Designing a minibinder against a DUF5678 domain-containing protein

The target is a DUF5678 domain-containing protein from Planctomycetota.

Target sequence: MNMQEFLKNRQQFCPDELAKYAGKFVAWSPDGSRILASDDDEFRLDATIKASGHDPADVLVSFVPYPDEVILGGGGIVE

Starting binder: SNELLKILEEYAEFIKEVPEEQVDIPVEMVKQLMRQHGISDEIFYEARKWYKEEKKKGEKSPKELYVEMVEKIMKAQ

Predicted starting complex, target first:
């Protein structure tokens, strides 16, 4: 896996699309350009990746944080 | 192994260019690298737990914590 390519593609991923996964773990394509799957449970998602025939070492899983609620009206930060 | 150390050193150099709010992605990439080299997931999860707890304290930047996390992993294996 190439970290520079992955991060470049991940940084270009549409923020509004990514926000739909807030609070979930997402599985990224090896080049970082697409979301392959999502799940609330990191270990269940890892099992899904293995069952689909992907090598888990090639598929990065990361958590998508909730939006910062402080900006939206002074509530606490939700995460 | 020397190959793992070389790659982790390259990651540490590259992370200087990563925005602080995106450091969690390189953190998760360390898991993939460890898996590729047959290293236990438990070592990574313990180190990531430490990283997340320290990040909440706000005393060190995510980049500083990333470097320390990698050091903890290398000492633990």
């Amino acid at each position: 896996m190439n970290m520079q390519e992955f991060l470049k593609n991940r940084q270009q991923f549409c923020p509004d699309e990514l926000a739909k996964y807030a609070g979930k773990f997402v599985a990224w394509s090896p080049d970082g350009s697409r979301i392959l799957a999502s799940d609330d449970d990191e270990f269940r998602l890892d099992a899904t990746i293995k069952a689909s025939g992907h090598d888990p070492a090639d598929v990065l899983v990361s958590f998508v944080p909730y939006p910062d609620e402080v900006i939206l009206g002074g509530g606490g930060i939700v995460e | 192994s020397n190959e793992l150390l070389k790659i982790l050193e390259e990651y540490a150099e590259f992370i200087k260019e990563v925005p602080e709010e995106q450091v969690d992605i390189p953190v998760e990439m360390v898991k993939q690298l460890m898996r590729q080299h047959g290293i236990s997931d438990e070592i990574f999860y313990e180190a990531r737990k430490w990283y997340k707890e320290e990040k909440k304290k706000g005393e060190k930047s995510p980049k500083e914590l990333y470097v320390e996390m990698v050091e903890k992993i290398m000492k633990a294996q």

The structures here are computed rather than measured, so read every effect on binding as a prediction.

Trial 1. Q: What does R35W, in helix 2 of the starting binder, do? A: It is predicted to be severely damaging. Binder R35 forms a salt bridge with target D46 and lies against target P56 and A57. Tryptophan is bulky and uncharged, so it cannot replace that ion pair, which may be why the variant has no reliable placement. The starting design remains the incumbent.

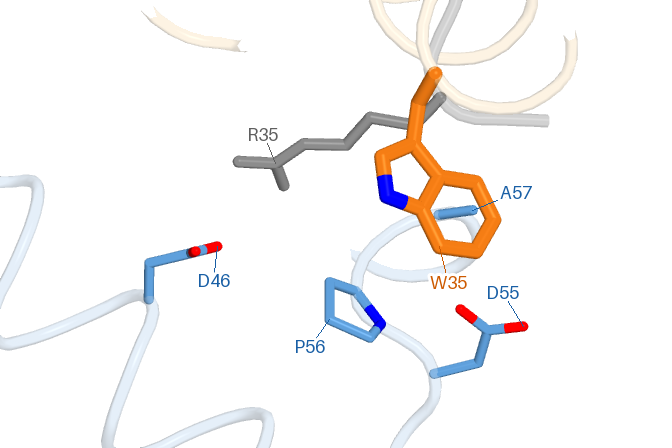
R35W, with the variant laid onto the earlier pose near target D46, P56 and A57, shows the old side chain in gray, the new one in orange and target residues in blue. These views use one predicted model apiece and draw its polar contacts as dashes; the text follows the consensus of the predictions, so the two can differ.

Trial 2. Q: How does the binder fare with K31R in helix 2 and Y45H in helix 3? A: It is less likely to bind, by the model. Binder K31 pairs with target E42, while binder Y45 rests against target F43. Arginine keeps the charge but changes its shape, and histidine offers a smaller, more polar ring. The variant's position is too uncertain to assign contacts, and either mutation could be responsible. Both are dropped.

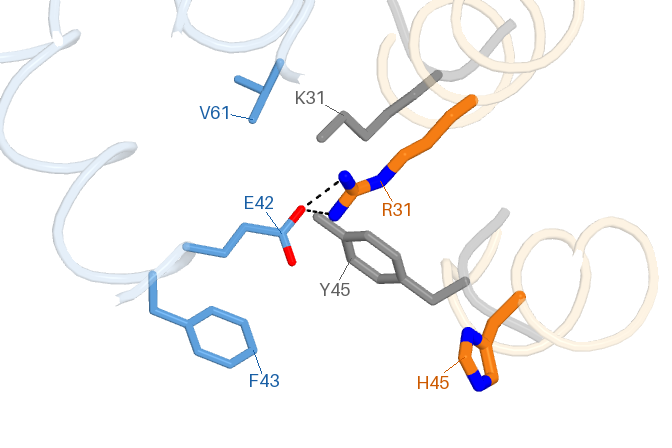
K31R and Y45H are shown with target E42, F43 and V61.

Trial 3. Q: What follows from P26M in helix 2? A: The mutation is predicted to be advantageous. Binder P26 touches target M3, whereas methionine reaches both M3 and L7. Binder Q22 also gains contact with target L7, including a backbone hydrogen bond, and binder I25 meets target L60. A longer nonpolar side chain probably suits this hydrophobic surface, and removing proline may also ease the helix. P26M joins the incumbent.

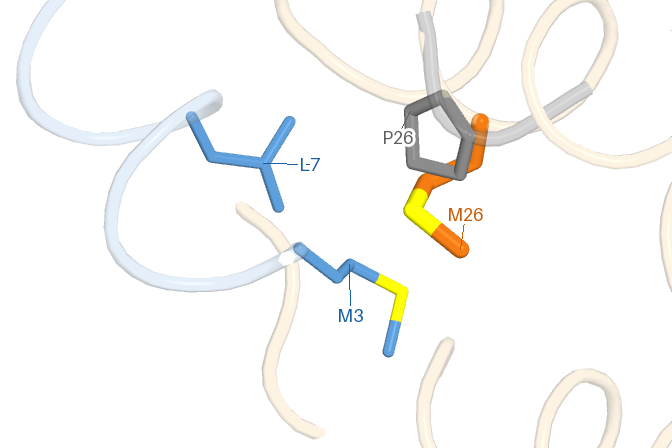
P26M is shown with target M3 and L7.

Trial 4. Q: What is the effect of K31F in helix 2? A: The model makes this variant far less likely to bind. Phenylalanine cannot supply the salt bridge from binder K31 to target E42, and no dependable binding arrangement emerges. Lost charge is a plausible cause, although the arginine variant in trial 2 leaves open whether charge alone is enough. K31 stays.

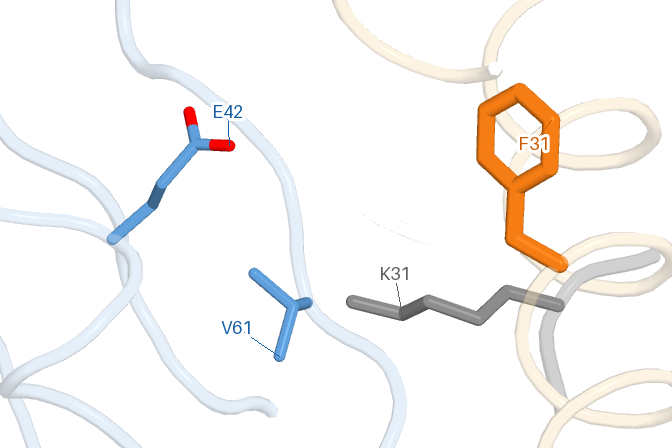
K31F is shown with target E42 and V61.

Trial 5. Q: What happens when E21K and Q32E are combined in helix 2? A: Together they are predicted to be very damaging. In the incumbent, binder E21 hydrogen-bonds to target Q11, and binder Q32 touches target M1 and L60 while bonding to the backbone of A57. The variant cannot be placed with confidence. Glutamate lacks glutamine's hydrogen-bond donor and would put a charge beside nonpolar residues, but the charge reversal at position 21 may also contribute. Neither is kept.

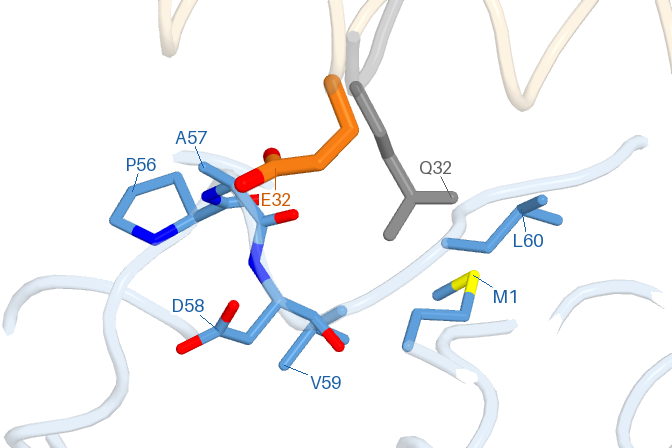
Q32E is shown near target M1, A57, V59 and L60, with the variant laid onto the earlier pose.

Trial 6. Q: How does Q36K in helix 2 compare with the incumbent? A: It is predicted to bind more tightly. Binder Q36 hydrogen-bonds to the backbone of target A57. Lysine instead lies against A57 and forms a salt bridge with target D58, while binder V18 gains contact with target L7. A positive charge beside this acidic residue plausibly explains the gain. Q36K is carried forward.

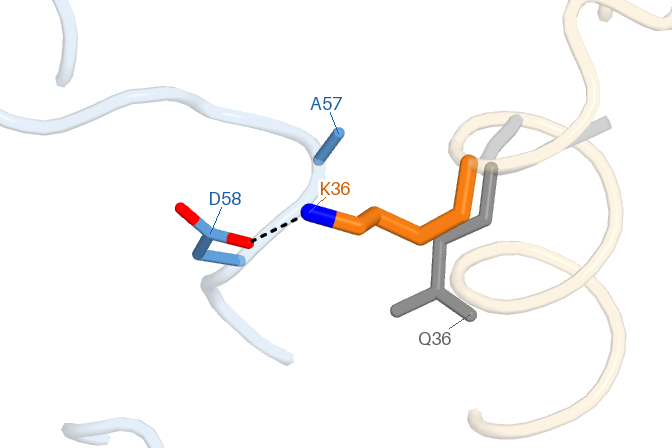
Q36K is shown with target A57 and D58.

Trial 7. Q: What comes of M29E in helix 2? A: Much weaker binding is predicted. Binder M29 sits among target M1, M3, F6, L7 and L60. With glutamate, the binder adopts a different pose, in which E29 forms a salt bridge with target R10, hydrogen-bonds to S62 and still touches L60. The hydrophobic cluster probably cannot accommodate a charge, and the new polar contacts do not appear to compensate. The incumbent stands.

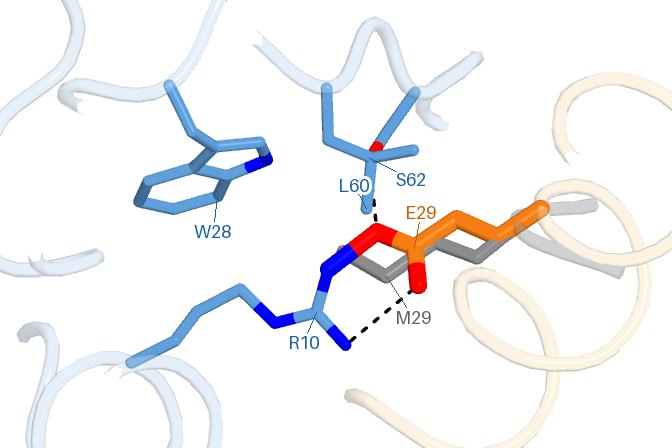
M29E is shown with target R10, W28, L60 and S62, with the old binder laid onto the new pose.

Trial 8. Q: What does E21Y in helix 2 do? A: It is predicted to be tolerated, with about the same result as the incumbent. Binder E21 only grazes target Q11 in this incumbent, and tyrosine makes a hydrogen bond to it. Such a bond may be worth little if water can satisfy the same groups. The mutation is not adopted.

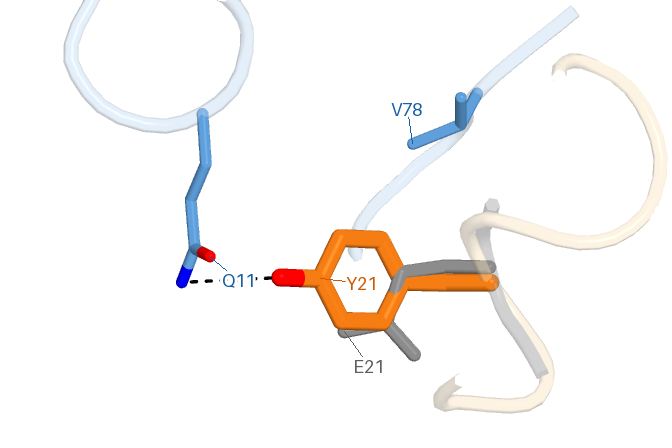
E21Y is shown with target Q11 and V78.

Trial 9. Q: How does the pairing of E17R in helix 1 with E28N in helix 2 fare? A: The pair is predicted to be damaging. Binder position 17 hardly reaches target Q4 with either residue. Binder E28 touches target L60 and lies near the like-charged target E42. Asparagine removes that charge, keeps the L60 contact and hydrogen-bonds to the backbone of target V61. These apparently helpful contacts do not explain the decline, and the two mutations cannot be separated. Both are discarded.

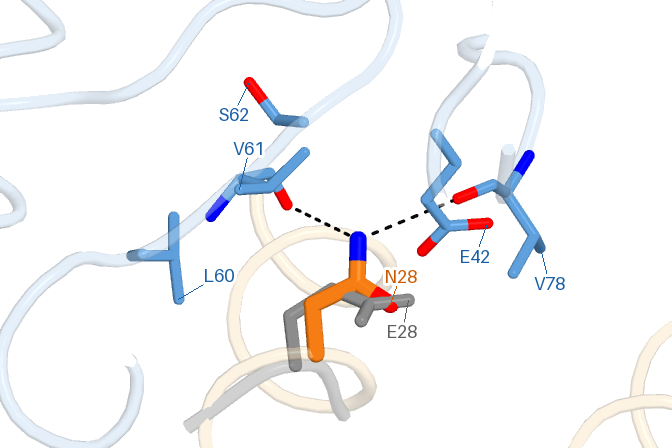
E28N is shown with target E42, L60, V61 and S62.

Trial 10. Q: What is the result of M29F in helix 2? A: The binder becomes more likely to bind, by the model. Phenylalanine retains methionine's contacts with target M1, M3, F6 and L60, although binder positions 29 and 26 both lose touch with target L7. A rigid aromatic ring may fill the hydrophobic site more snugly. Taken with M29E, this suggests a preference for nonpolar bulk. M29F enters the incumbent.

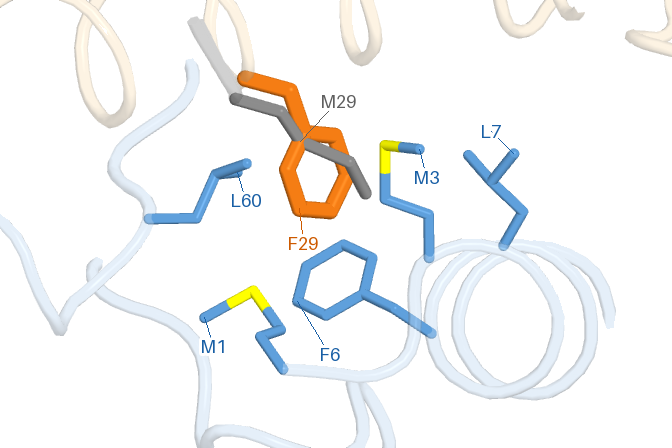
M29F is shown with target M1, M3, F6, L7 and L60.

Trial 11. Q: What happens with D24I in helix 2? A: The variant is predicted to bind more weakly. Neither aspartate nor isoleucine makes a lasting contact with the target, yet the binder shifts its pose. Direct contacts do not account for the result, so the effect may be indirect. Binder D24 is retained.

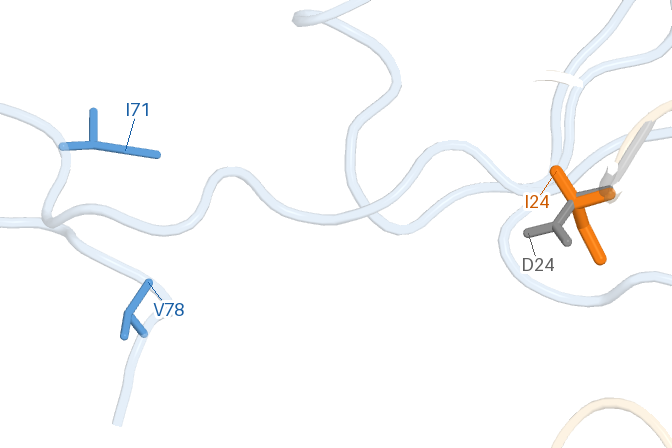
D24I is shown with target I71 and V78.

Trial 12. Q: What does E21Y do now that the incumbent carries M29F? A: Here it is predicted to be damaging. Binder E21 hydrogen-bonds to target Q11 in this background, and tyrosine makes such a bond too while also resting against Q11. The contacts offer no clear reason for the decline. Compared with trial 8, the result suggests that a mutation's effect can depend on the surrounding design. E21 stays.

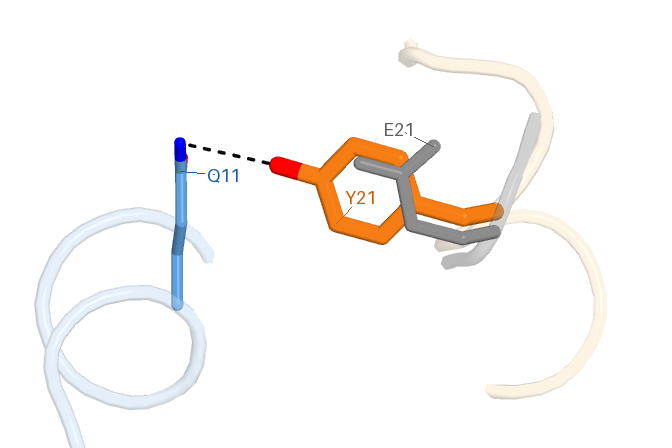
E21Y is shown with target Q11.

Trial 13. Q: What follows from I7Q in helix 1 together with Q22L in helix 2? A: The combination is predicted to be advantageous. Binder position 7 has no persistent target contact before or after. At binder position 22, leucine gives up glutamine's hydrogen bond to the backbone of target L7 but lies against both L7 and Q11. Binder E28 also gains contact with target S62. Better nonpolar packing by L22 is a plausible explanation, though neither mutation is tested alone. Both are carried forward.

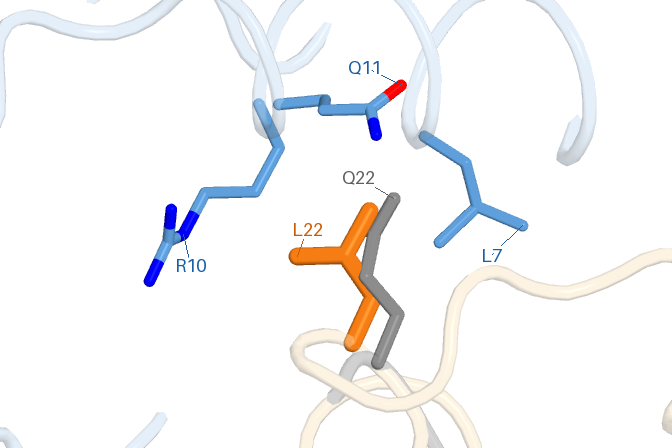
Q22L is shown with target L7, R10 and Q11.

Trial 14. Q: How does the design fare with K16E in helix 1 and K52Y in helix 3? A: Tighter binding is predicted. Neither binder lysine engages the target consistently, and nor does the new E16. Binder Y52, however, reaches target I77, near the end of the chain. Its ring may usefully extend the hydrophobic interface, but the altered charge could also matter, so the credit belongs to the pair. Both join the incumbent.

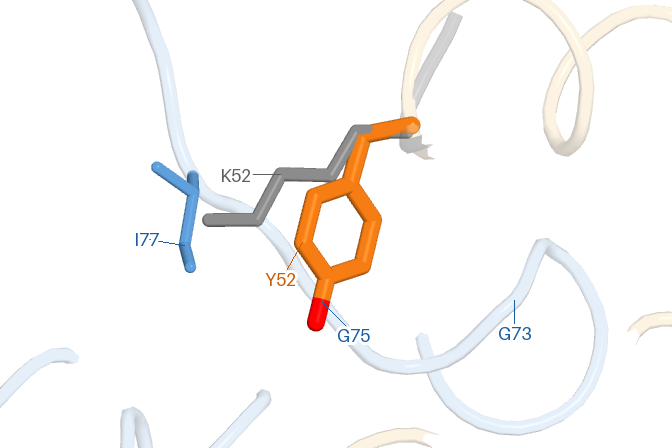
K52Y is shown with target G73, G75 and I77.

Trial 15. Q: What is the effect of K55V in helix 3? A: The model finds it about as likely to bind as the incumbent. Binder K55 merely brushes target G74 and G75, and valine brushes target L72 instead. Binder P19 loses contact with target Q11. Position 55 seems too peripheral for this swap to matter much, and lysine is kept.

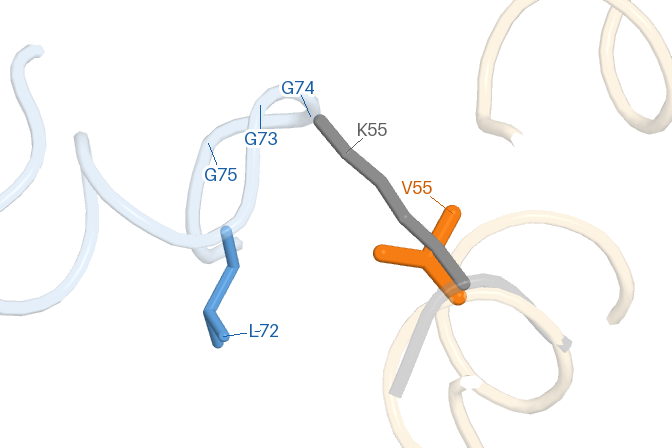
K55V is shown with target L72, G73, G74 and G75.

Trial 16. Q: What comes of R48K in helix 3? A: It is predicted to be highly damaging. Both residues form a salt bridge with target E42, but arginine lies against target I77, whereas lysine touches G75. Binder Y45 gains packing and a hydrogen bond with target E42, and binder Y52 meets target G74, without rescuing the variant. Arginine's longer reach and flat guanidinium group may let it serve both E42 and I77. R48 remains.

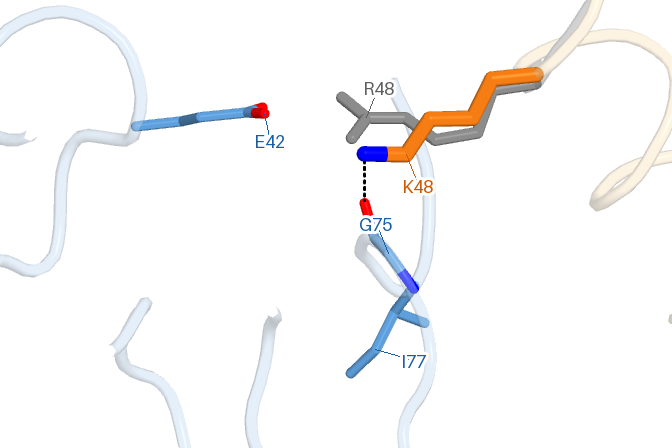
R48K is shown with target E42, G75 and I77.

Trial 17. Q: What does E28D in helix 2 do? A: The variant is less likely to bind, by the model. Aspartate keeps the contacts with target L60 and S62 and no longer sits close to target E42, while binder P19 loses its contact with target Q11. As in trial 9, relieving the apparent repulsion brings no overall gain. Both replacements are shorter than glutamate, so length may matter, but the contacts do not settle this. E28 stays.

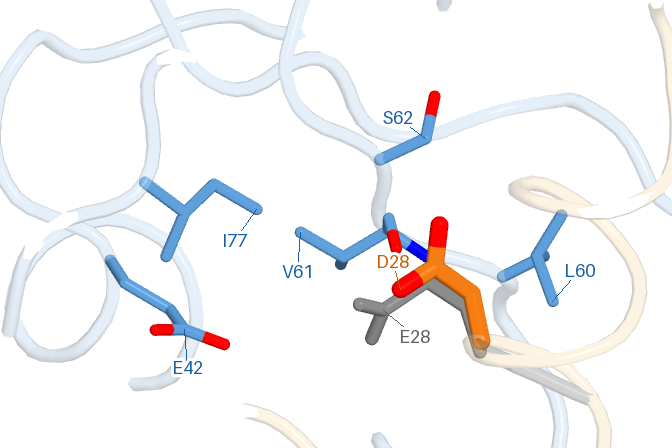
E28D is shown with target E42, L60 and S62.

The best design overall is the incumbent from trial 14, carrying I7Q, K16E, Q22L, P26M, M29F, Q36K and K52Y. It is far more likely to bind than the starting design, by the model, and its interface is predicted with confidence.

Final binder: SNELLKQLEEYAEFIEEVPEELVDIMVEFVKQLMRKHGISDEIFYEARKWYYEEKKKGEKSPKELYVEMVEKIMKAQ

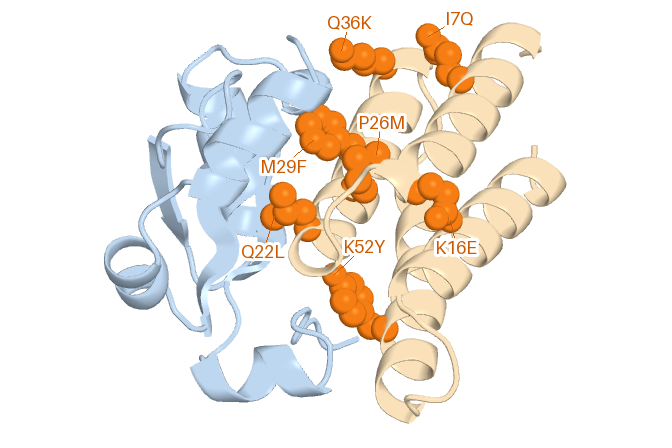
The final complex shows the target in pale blue, the binder in pale orange and the side chains that differ from the start as orange spheres.

What does this target want from a binder? The predictions favor nonpolar side chains over target M1, M3, F6, L7 and L60. Binder F29 and M26 each bring a predicted gain here, alongside Y11, F14, I25 and L22, the last introduced as part of a pair.

Opposite the target's acidic residues, the predictions favor positive charges: binder K31 and R48 for target E42, and binder R35 for target D46. Lysine at binder position 36 is also favored, although its salt bridge to target D58 is not evident in the final model. Binder Q32 supplies hydrogen bonds to the backbone of target A57 and V59, and binder Y45 and Y52 cover target F43 and I77. The support for these three comes from contacts and paired mutations only.

The predictions argue most strongly against a negative charge at binder position 29, aromatic replacements for K31 or R35, and lysine in place of R48. They also favor keeping binder E21, D24 and E28, even though contacts alone do not explain their value.